Reshaping a nanobody against a Rap1a domain protein

The starting design is a nanobody that sits against helices and loops of a Rap1a immunity protein domain-containing protein from Alcaligenaceae. All structures and binding effects described here are computed, not measured in a laboratory.

Target sequence: MKKYLAMILIAASPLTTVLAQNVPTAGVTTEAMIQLCKSRTDIESQTFCYGFGEGVYQGYQLGRDPKAAPTVCLPPKGVSRDEVLAEFIKWAMERPQYLQEKAAVTIMRFLPVRFPC

Starting nanobody: QVQLQESGGGLVQPGSSLRLSCAASGFDFDKHDMHWVRQAPGKGPEWVSIIVSDDGATNYATSVKGRFSISRDNPSKTLYLQMNSLRPEDSAVYYCARPALFFTPFSGLKFLFDYRGQGTQVTVSS

Predicted starting complex, target first:
């Protein structure tokens, strides 16, 4: 009950007319992910932001053809989360056509640009 | 090599203050958000505080807000935690940490944080 009351208050946003029951459960938009990742001092938002990005990459790895040349080439020792998240936010904000797409799609557009082979 | 070395813990009475230090090396300290995490015996790690690299914004767990203060000194690559009005429930090993790296198969990550020091013990007992 209380969760639905909070959703109703959020539903005053301009995007609620079509998607009140499906969009939050179907995926996270790029714009929503940016807002979570920008909440630098909120540990719960940062936890979700980090886990989501890591999961998208691992999903790509699991789904790729191991015989195909890779399109994302990460450093073997990993990368700074703060640095990559700041770069992703800037890159995605410069491309407003992606803001309403699923965040996972936008992340997979970004990763080959940031970590080319 | 990344190194984080905590110090400043001790055995104190309730209501006392302590100042913890964390000396950092082997990475660009100035560009990383820094955290304090603590672990009491038999419990999982508990996040305590953050200080952001850019603007120095801070936040705290509700259990310590108003009593603890995080700060950093970028020239000396040192992170601090001022702990005031200490309580027995603050007793733990305290670790400084940076955010865990992305996309590593394993680098000693146990959680969201890359903490590598031995920690510093804080014991508050009457």
């Amino acid at each position: 009950m209380k969760k639905y009351l909070a959703m109703i208050l959020i539903a005053a946003s301009p995007l609620t007319t079509v998607l009140a029951q499906n969009v939050p459960t179907a995926g996270v938009t790029t714009e929503a992910m940016i807002q979570l990742c920008k909440s630098r001092t909120d540990i719960e938002s940062q936890t979700f932001c980090y886990g989501f990005g890591e999961g998208v990459y691992q999903g790509y790895q699991l789904g790729r053809d191991p015989k195909a040349a890779p399109t994302v080439c990460l450093p073997p020792k990993g990368v700074s989360r703060d640095e990559v998240l700041a770069e992703f936010i800037k890159w995605a904000m410069e491309r407003p056509q992606y803001l309403q797409e699923k965040a996972a799609v936008t992340i997979m557009r970004f990763l080959p640009v940031r970590f080319p082979c | 090599q990344v190194q984080l070395q905590e110090s400043g813990g001790g055995l104190v009475q309730p209501g006392s203050s302590l100042r913890l230090s964390c000396a950092a090396s082997g990475f660009d300290f100035d560009k990383h958000d820094m955290h304090w995490v603590r672990q009491a015996p038999g419990k999982g790690p508990e996040w305590v505080s953050i200080i952001v690299s850019d603007d120095g914004a801070t936040n705290y767990a509700t259990s310590v807000k108003g009593r603890f203060s995080i700060s950093r000194d970028n020239p000396s690559k040192t992170l601090y935690l001022q702990m005031n009005s200490l309580r027995p429930e603050d007793s733990a090993v305290y670790y400084c940490a940076r955010p865990a790296l992305f996309f590593t198969p394993f680098s000693g990550l146990k959680f969201l944080f890359d903490y590598r020091g031995q920690g510093t013990q804080v014991t508050v007992s009457s």

Residues are numbered sequentially along each chain, not by an antibody scheme. In the nanobody's first two binding loops, CDR1 and CDR2, Asp33 and Asp54 form salt bridges with target Arg40, while Ile50 and Asn59 meet target Thr41. In CDR3, Phe102 and Phe103 lie against a largely hydrophobic surface that includes target Tyr57, Leu74, Val79 and Val84. Each candidate makes substitutions in the running best, initially this nanobody, and is compared with it.

What does Phe103Gly + Thr104Lys do in CDR3?

Prediction: The modelled interface improves, and both substitutions are carried forward. Gly103 gives up the ring's contacts, including target Tyr57 and Leu74, but keeps a backbone hydrogen bond to target Glu54. Binder Phe102 now reaches those two hydrophobic residues, suggesting that removing one ring makes room for its neighbour. Lys104, like the threonine before it, only grazes the target. Neither substitution can be credited alone.

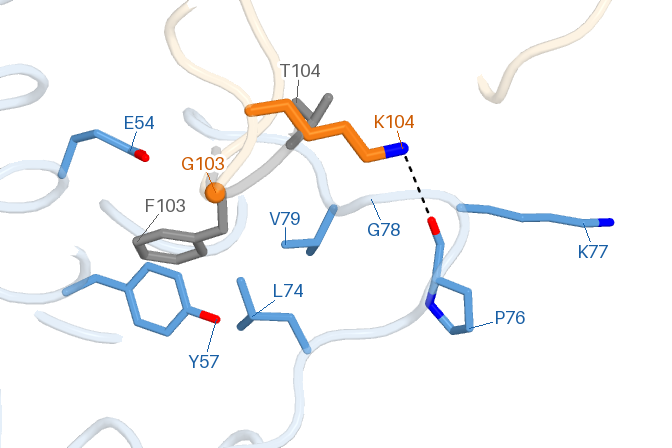
Phe103Gly + Thr104Lys near target Glu54, Tyr57 and Leu74, with old side chains gray, new ones orange and target residues blue. These views use one predicted model apiece and draw its polar contacts as dashes; the discussion ignores those that don't recur across predictions.

How does Ala57Ser + Phe102Asp fare?

Prediction: Predicted binding is far weaker, so the running best stands. Binder Ala57 in CDR2 hardly meets the target, whereas Phe102 nestles among target Tyr57, Leu74, Arg81, Val84 and Leu111. The candidate cannot be placed reliably, so its contacts are unknown, but a charged carboxylate is probably a poor fit for this greasy pocket.

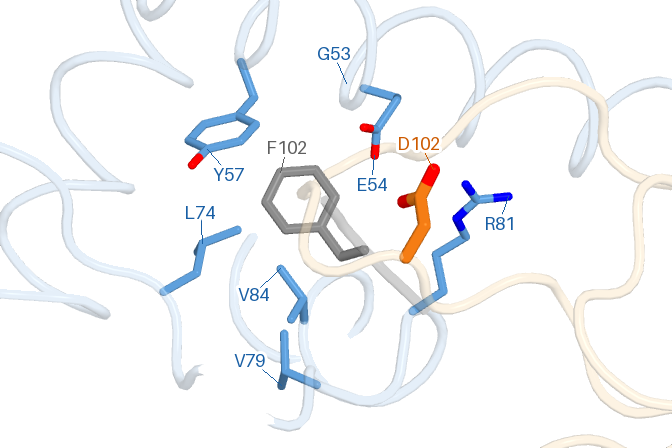
Phe102Asp laid onto the earlier design's pose, near target Tyr57, Leu74 and Val84.

What follows from Pro99Val, near the start of CDR3?

Prediction: This substitution is predicted to be beneficial and joins the running best. Where Pro99 only brushes target Asp82, valine rests against target Tyr50, Arg81 and Asp82. Binder Ala100 and Leu101 also gain backbone hydrogen bonds to target Arg81. Releasing proline's constraint on the backbone may let the loop settle closer.

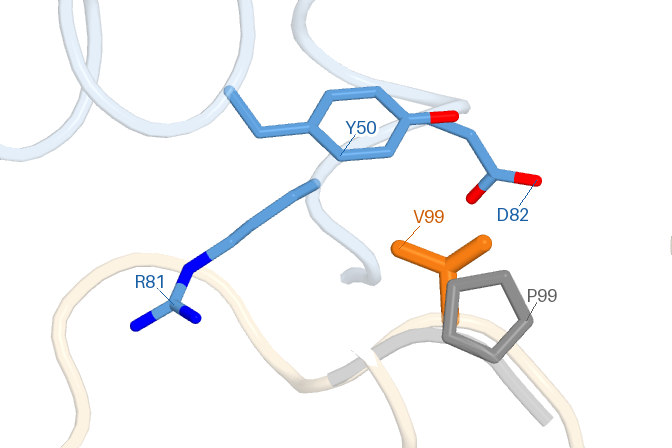
Pro99Val beside target Tyr50, Arg81 and Asp82.

How does CDR3 respond to Ala100Gly + Asp114Ala?

Prediction: Predicted binding is stronger, and the pair is kept. Position 100 retains its backbone hydrogen bond with target Arg81, and position 114 has no lasting target contact in either form. The gains lie nearby: the backbones of binder Gly103 and Lys104 bond to target Gln58 and Glu54 respectively, and binder Phe106 meets target Tyr50, although binder Phe111 loses contacts. The effect seems indirect, perhaps through loop shape, and could come from either substitution.

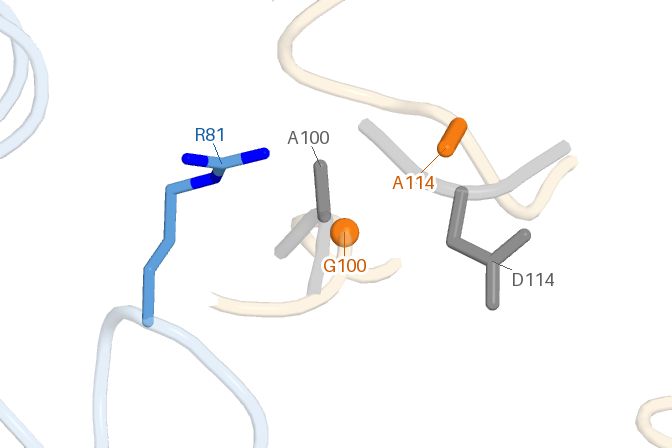
Ala100Gly + Asp114Ala with target Arg81.

What is the effect of Asp30Ser + Leu101Asp?

Prediction: The pair is predicted to be neutral and is not adopted. Position 30 in CDR1 stays clear of the target. Asp101, like leucine, lies against target Gly78 and Val79 and bonds through its backbone to target Arg81, so the backbone may matter more here than the side chain.

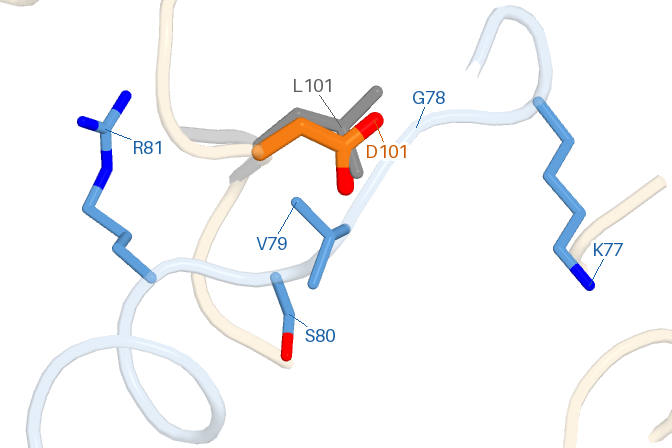
Leu101Asp beside target Gly78, Val79 and Arg81.

What happens with Leu101Ser + Phe102Trp?

Prediction: The modelled interface deteriorates sharply, and the candidate is dropped. Ser101 keeps its backbone bond but loses the packing against target Gly78 and Val79. Trp102 remains in the pocket, trading contacts with target Arg81 and Leu111 for target Glu54, while the backbone bonds gained with Ala100Gly + Asp114Ala disappear. The larger ring may displace the loop, though serine could share the blame.

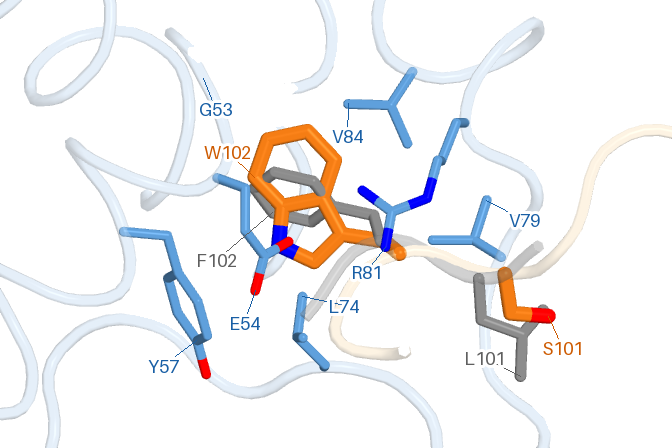
Leu101Ser + Phe102Trp near target Tyr57, Leu74, Val79 and Arg81.

Where does Thr58Ser + Gly103Tyr lead?

Prediction: It is predicted to be strongly deleterious, leaving the running best unchanged. Position 58 in CDR2 skims target Thr41 either way. Tyr103 loses glycine's backbone bonds to target Glu54 and Gln58 and finds no stable contact in return, while binder Gly100 lets go of target Arg81. New hydrogen bonds elsewhere do not compensate. This turn of the loop probably has little room for a ring.

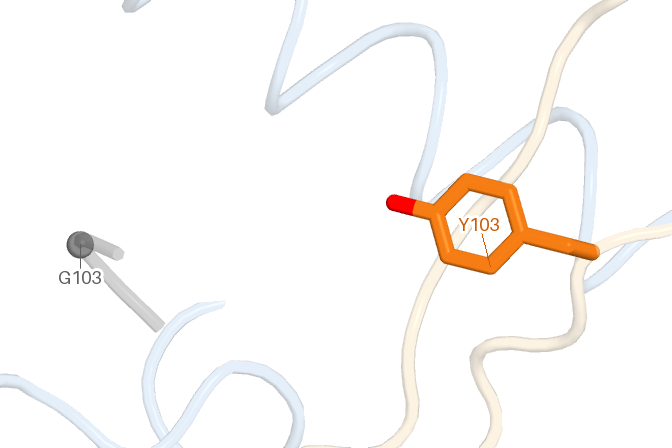
Gly103Tyr with the old binder laid onto the new pose, and no target residue close enough to draw.

What comes of Arg98Thr + Lys104Tyr?

Prediction: Predicted binding is weaker, and neither substitution is kept. Position 98 is marginal to the interface before and after. Tyr104 holds lysine's backbone bond to target Arg81 but loses the one to target Glu54. A positive charge may suit the neighbourhood of that glutamate, although lysine forms no modelled salt bridge and the arginine is removed at the same time.

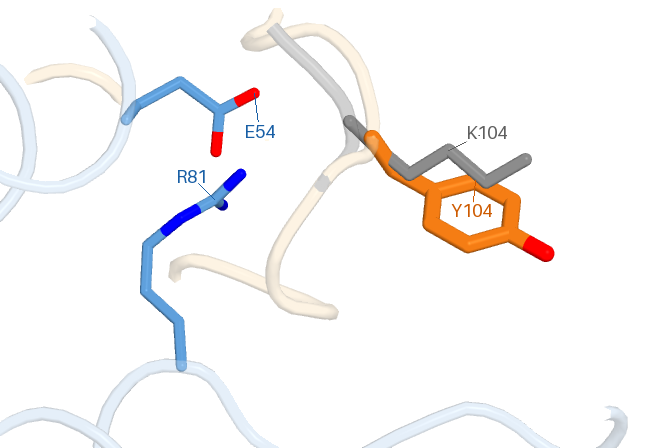
Lys104Tyr with target Glu54 and Arg81.

How does Asp33Gln + Pro105His compare?

Prediction: The modelled interface deteriorates greatly, so the running best holds. Gln33 escapes a like-charge approach to target Asp82 and hydrogen bonds to target Tyr50, but forfeits the salt bridge with target Arg40 and a backbone bond to target Asp82. His105 touches target Gln58 as proline does. The lost charge pair is a plausible cause, as is a change in CDR3 shape without the proline.

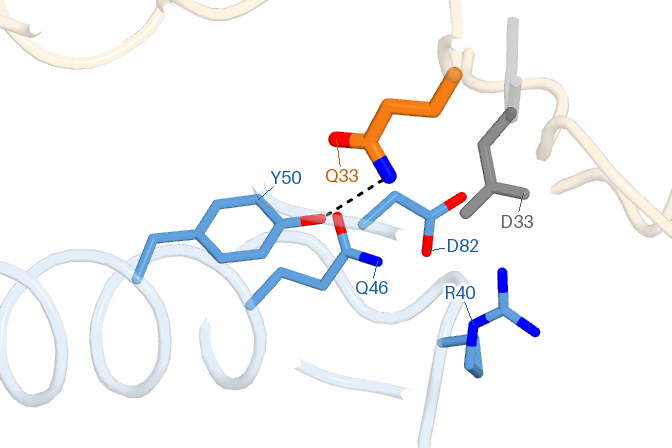
Asp33Gln among target Arg40, Tyr50 and Asp82.

What about Asn59Asp + Lys104His?

Prediction: This pair is predicted to be deleterious and is set aside. Asp59 still touches target Thr41 but no longer hydrogen bonds to its backbone, perhaps because aspartate lacks asparagine's amide donor. His104 preserves both of lysine's backbone bonds, so any cost there, such as reduced positive charge, is not evident in the contacts.

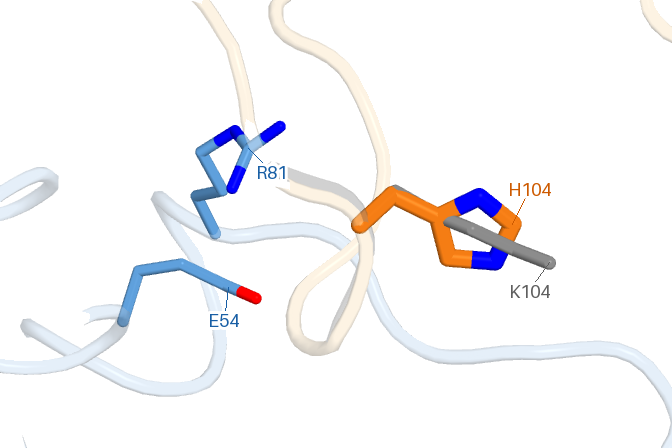
Lys104His with target Glu54 and Arg81.

What does Phe106Ile do on its own?

Prediction: Predicted binding is weaker, and phenylalanine stays. Its ring spans target Tyr50, Gly51 and Arg81, whereas isoleucine scarcely reaches the arginine. Binder Gly103 and Lys104 also lose their respective bonds to target Gln58 and Glu54. A flat ring probably covers the helix surface at that glycine better than a shorter, branched chain.

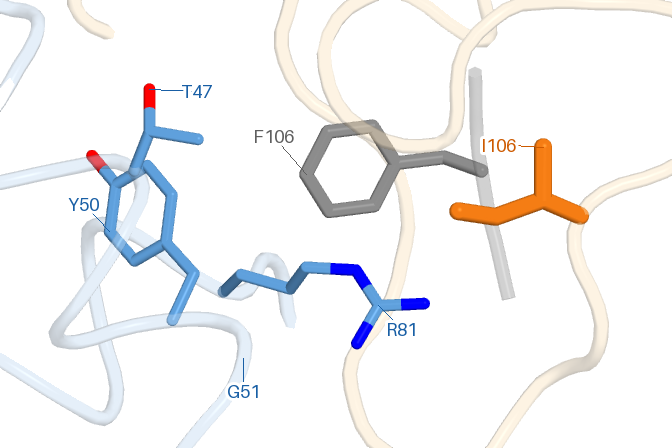
Phe106Ile near target Tyr50, Gly51 and Arg81.

How does Leu112His + Phe113Leu affect the far end of CDR3?

Prediction: The modelled interface deteriorates, and the pair is discarded. His112 keeps leucine's contacts with target Thr47 and Tyr50, while position 113 loses a faint touch on target Ile43. Binder Lys104 also loses its bond to target Glu54. These small shifts explain the result only in part.

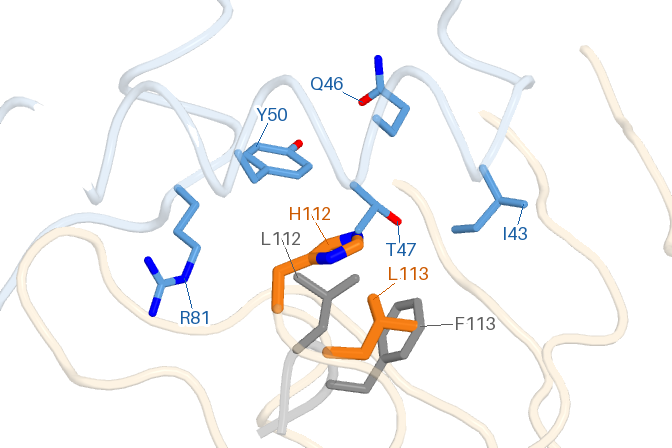
Leu112His + Phe113Leu near target Ile43, Thr47 and Tyr50.

What results from Asp28Thr + Gly103Pro?

Prediction: Much weaker binding is predicted, and the running best remains. Position 28 in CDR1 is away from the interface in both forms. Pro103 reaches target Tyr57 and Leu74 but sacrifices the backbone bonds to target Glu54 and Gln58. Proline lacks an amide hydrogen and restricts backbone angles, which likely accounts for the loss.

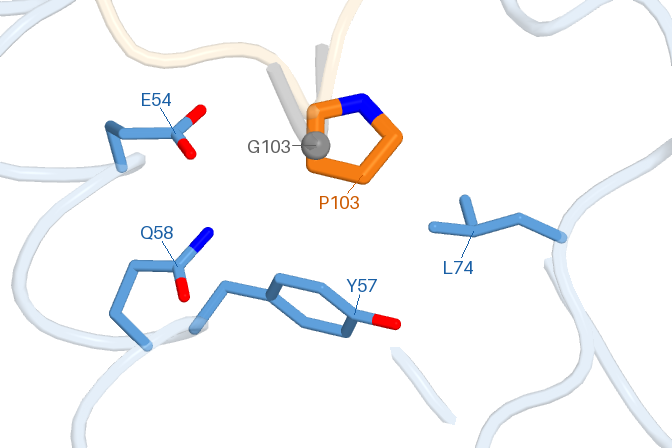
Gly103Pro among target Glu54, Tyr57, Gln58 and Leu74.

How does Val99Pro + Lys104Gly turn out?

Prediction: The combination is predicted to be highly deleterious and is not retained. In the running best, Val99 lies against target Arg81 and Asp82, and Lys104 bonds to target Glu54 and Arg81. No dependable arrangement emerges for the candidate. Restoring proline reverses an earlier gain, and another glycine may leave the loop too floppy.

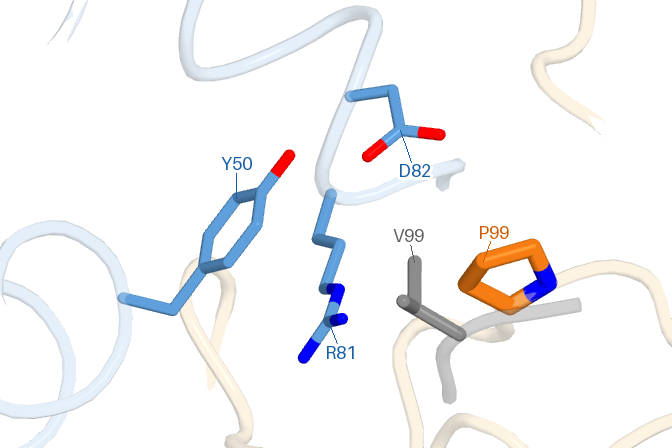
Val99Pro with target Tyr50, Arg81 and Asp82.

What does Asn59Val + Phe106Trp bring?

Prediction: The modelled interface deteriorates severely, and both substitutions are left behind. Val59 touches target Thr41 without asparagine's hydrogen bond, and binder Ile50 loses contact with that threonine. Trp106 meets the same target residues as phenylalanine. The visible losses are in CDR2, but a cost from the larger ring cannot be excluded.

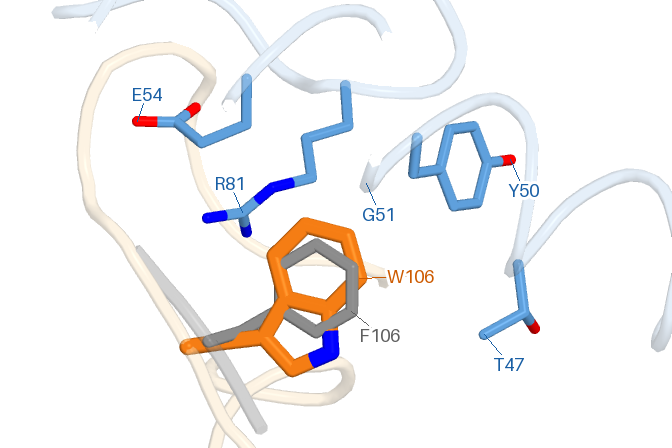
Phe106Trp near target Tyr50, Gly51 and Arg81.

The best design overall carries Pro99Val + Ala100Gly + Phe103Gly + Thr104Lys + Asp114Ala. Its interface is modelled with confidence, and its predicted binding is far stronger than that of the starting design.

Final nanobody: QVQLQESGGGLVQPGSSLRLSCAASGFDFDKHDMHWVRQAPGKGPEWVSIIVSDDGATNYATSVKGRFSISRDNPSKTLYLQMNSLRPEDSAVYYCARVGLFGKPFSGLKFLFAYRGQGTQVTVSS

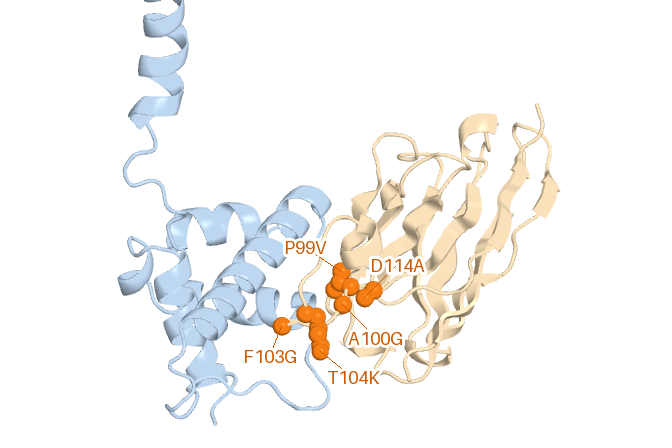
The final complex, with the target pale blue, the binder pale orange and side chains that differ from the start as orange spheres.

For this target, the predictions favor a CDR3 that seats Phe102 among target Tyr57, Leu74, Val84 and Leu111 while offering its backbone to target Glu54, Gln58, Val79 and Arg81. In the binder, they favor valine over proline at 99, glycine at 103 and phenylalanine over isoleucine at 106. Gly100, Lys104, Leu112 and Ala114 belong to the favored loop too, though none is tested alone, and position 101 appears to tolerate aspartate.

Outside CDR3, the predictions favor keeping acidic side chains at binder positions 33 and 54 for target Arg40, and an amide at 59 for the backbone of target Thr41. Judging from paired substitutions, the things to avoid are a charge or a larger ring at 102, a ring or proline at 103, and the loss of those polar links to the target's Arg40 and Thr41 loop.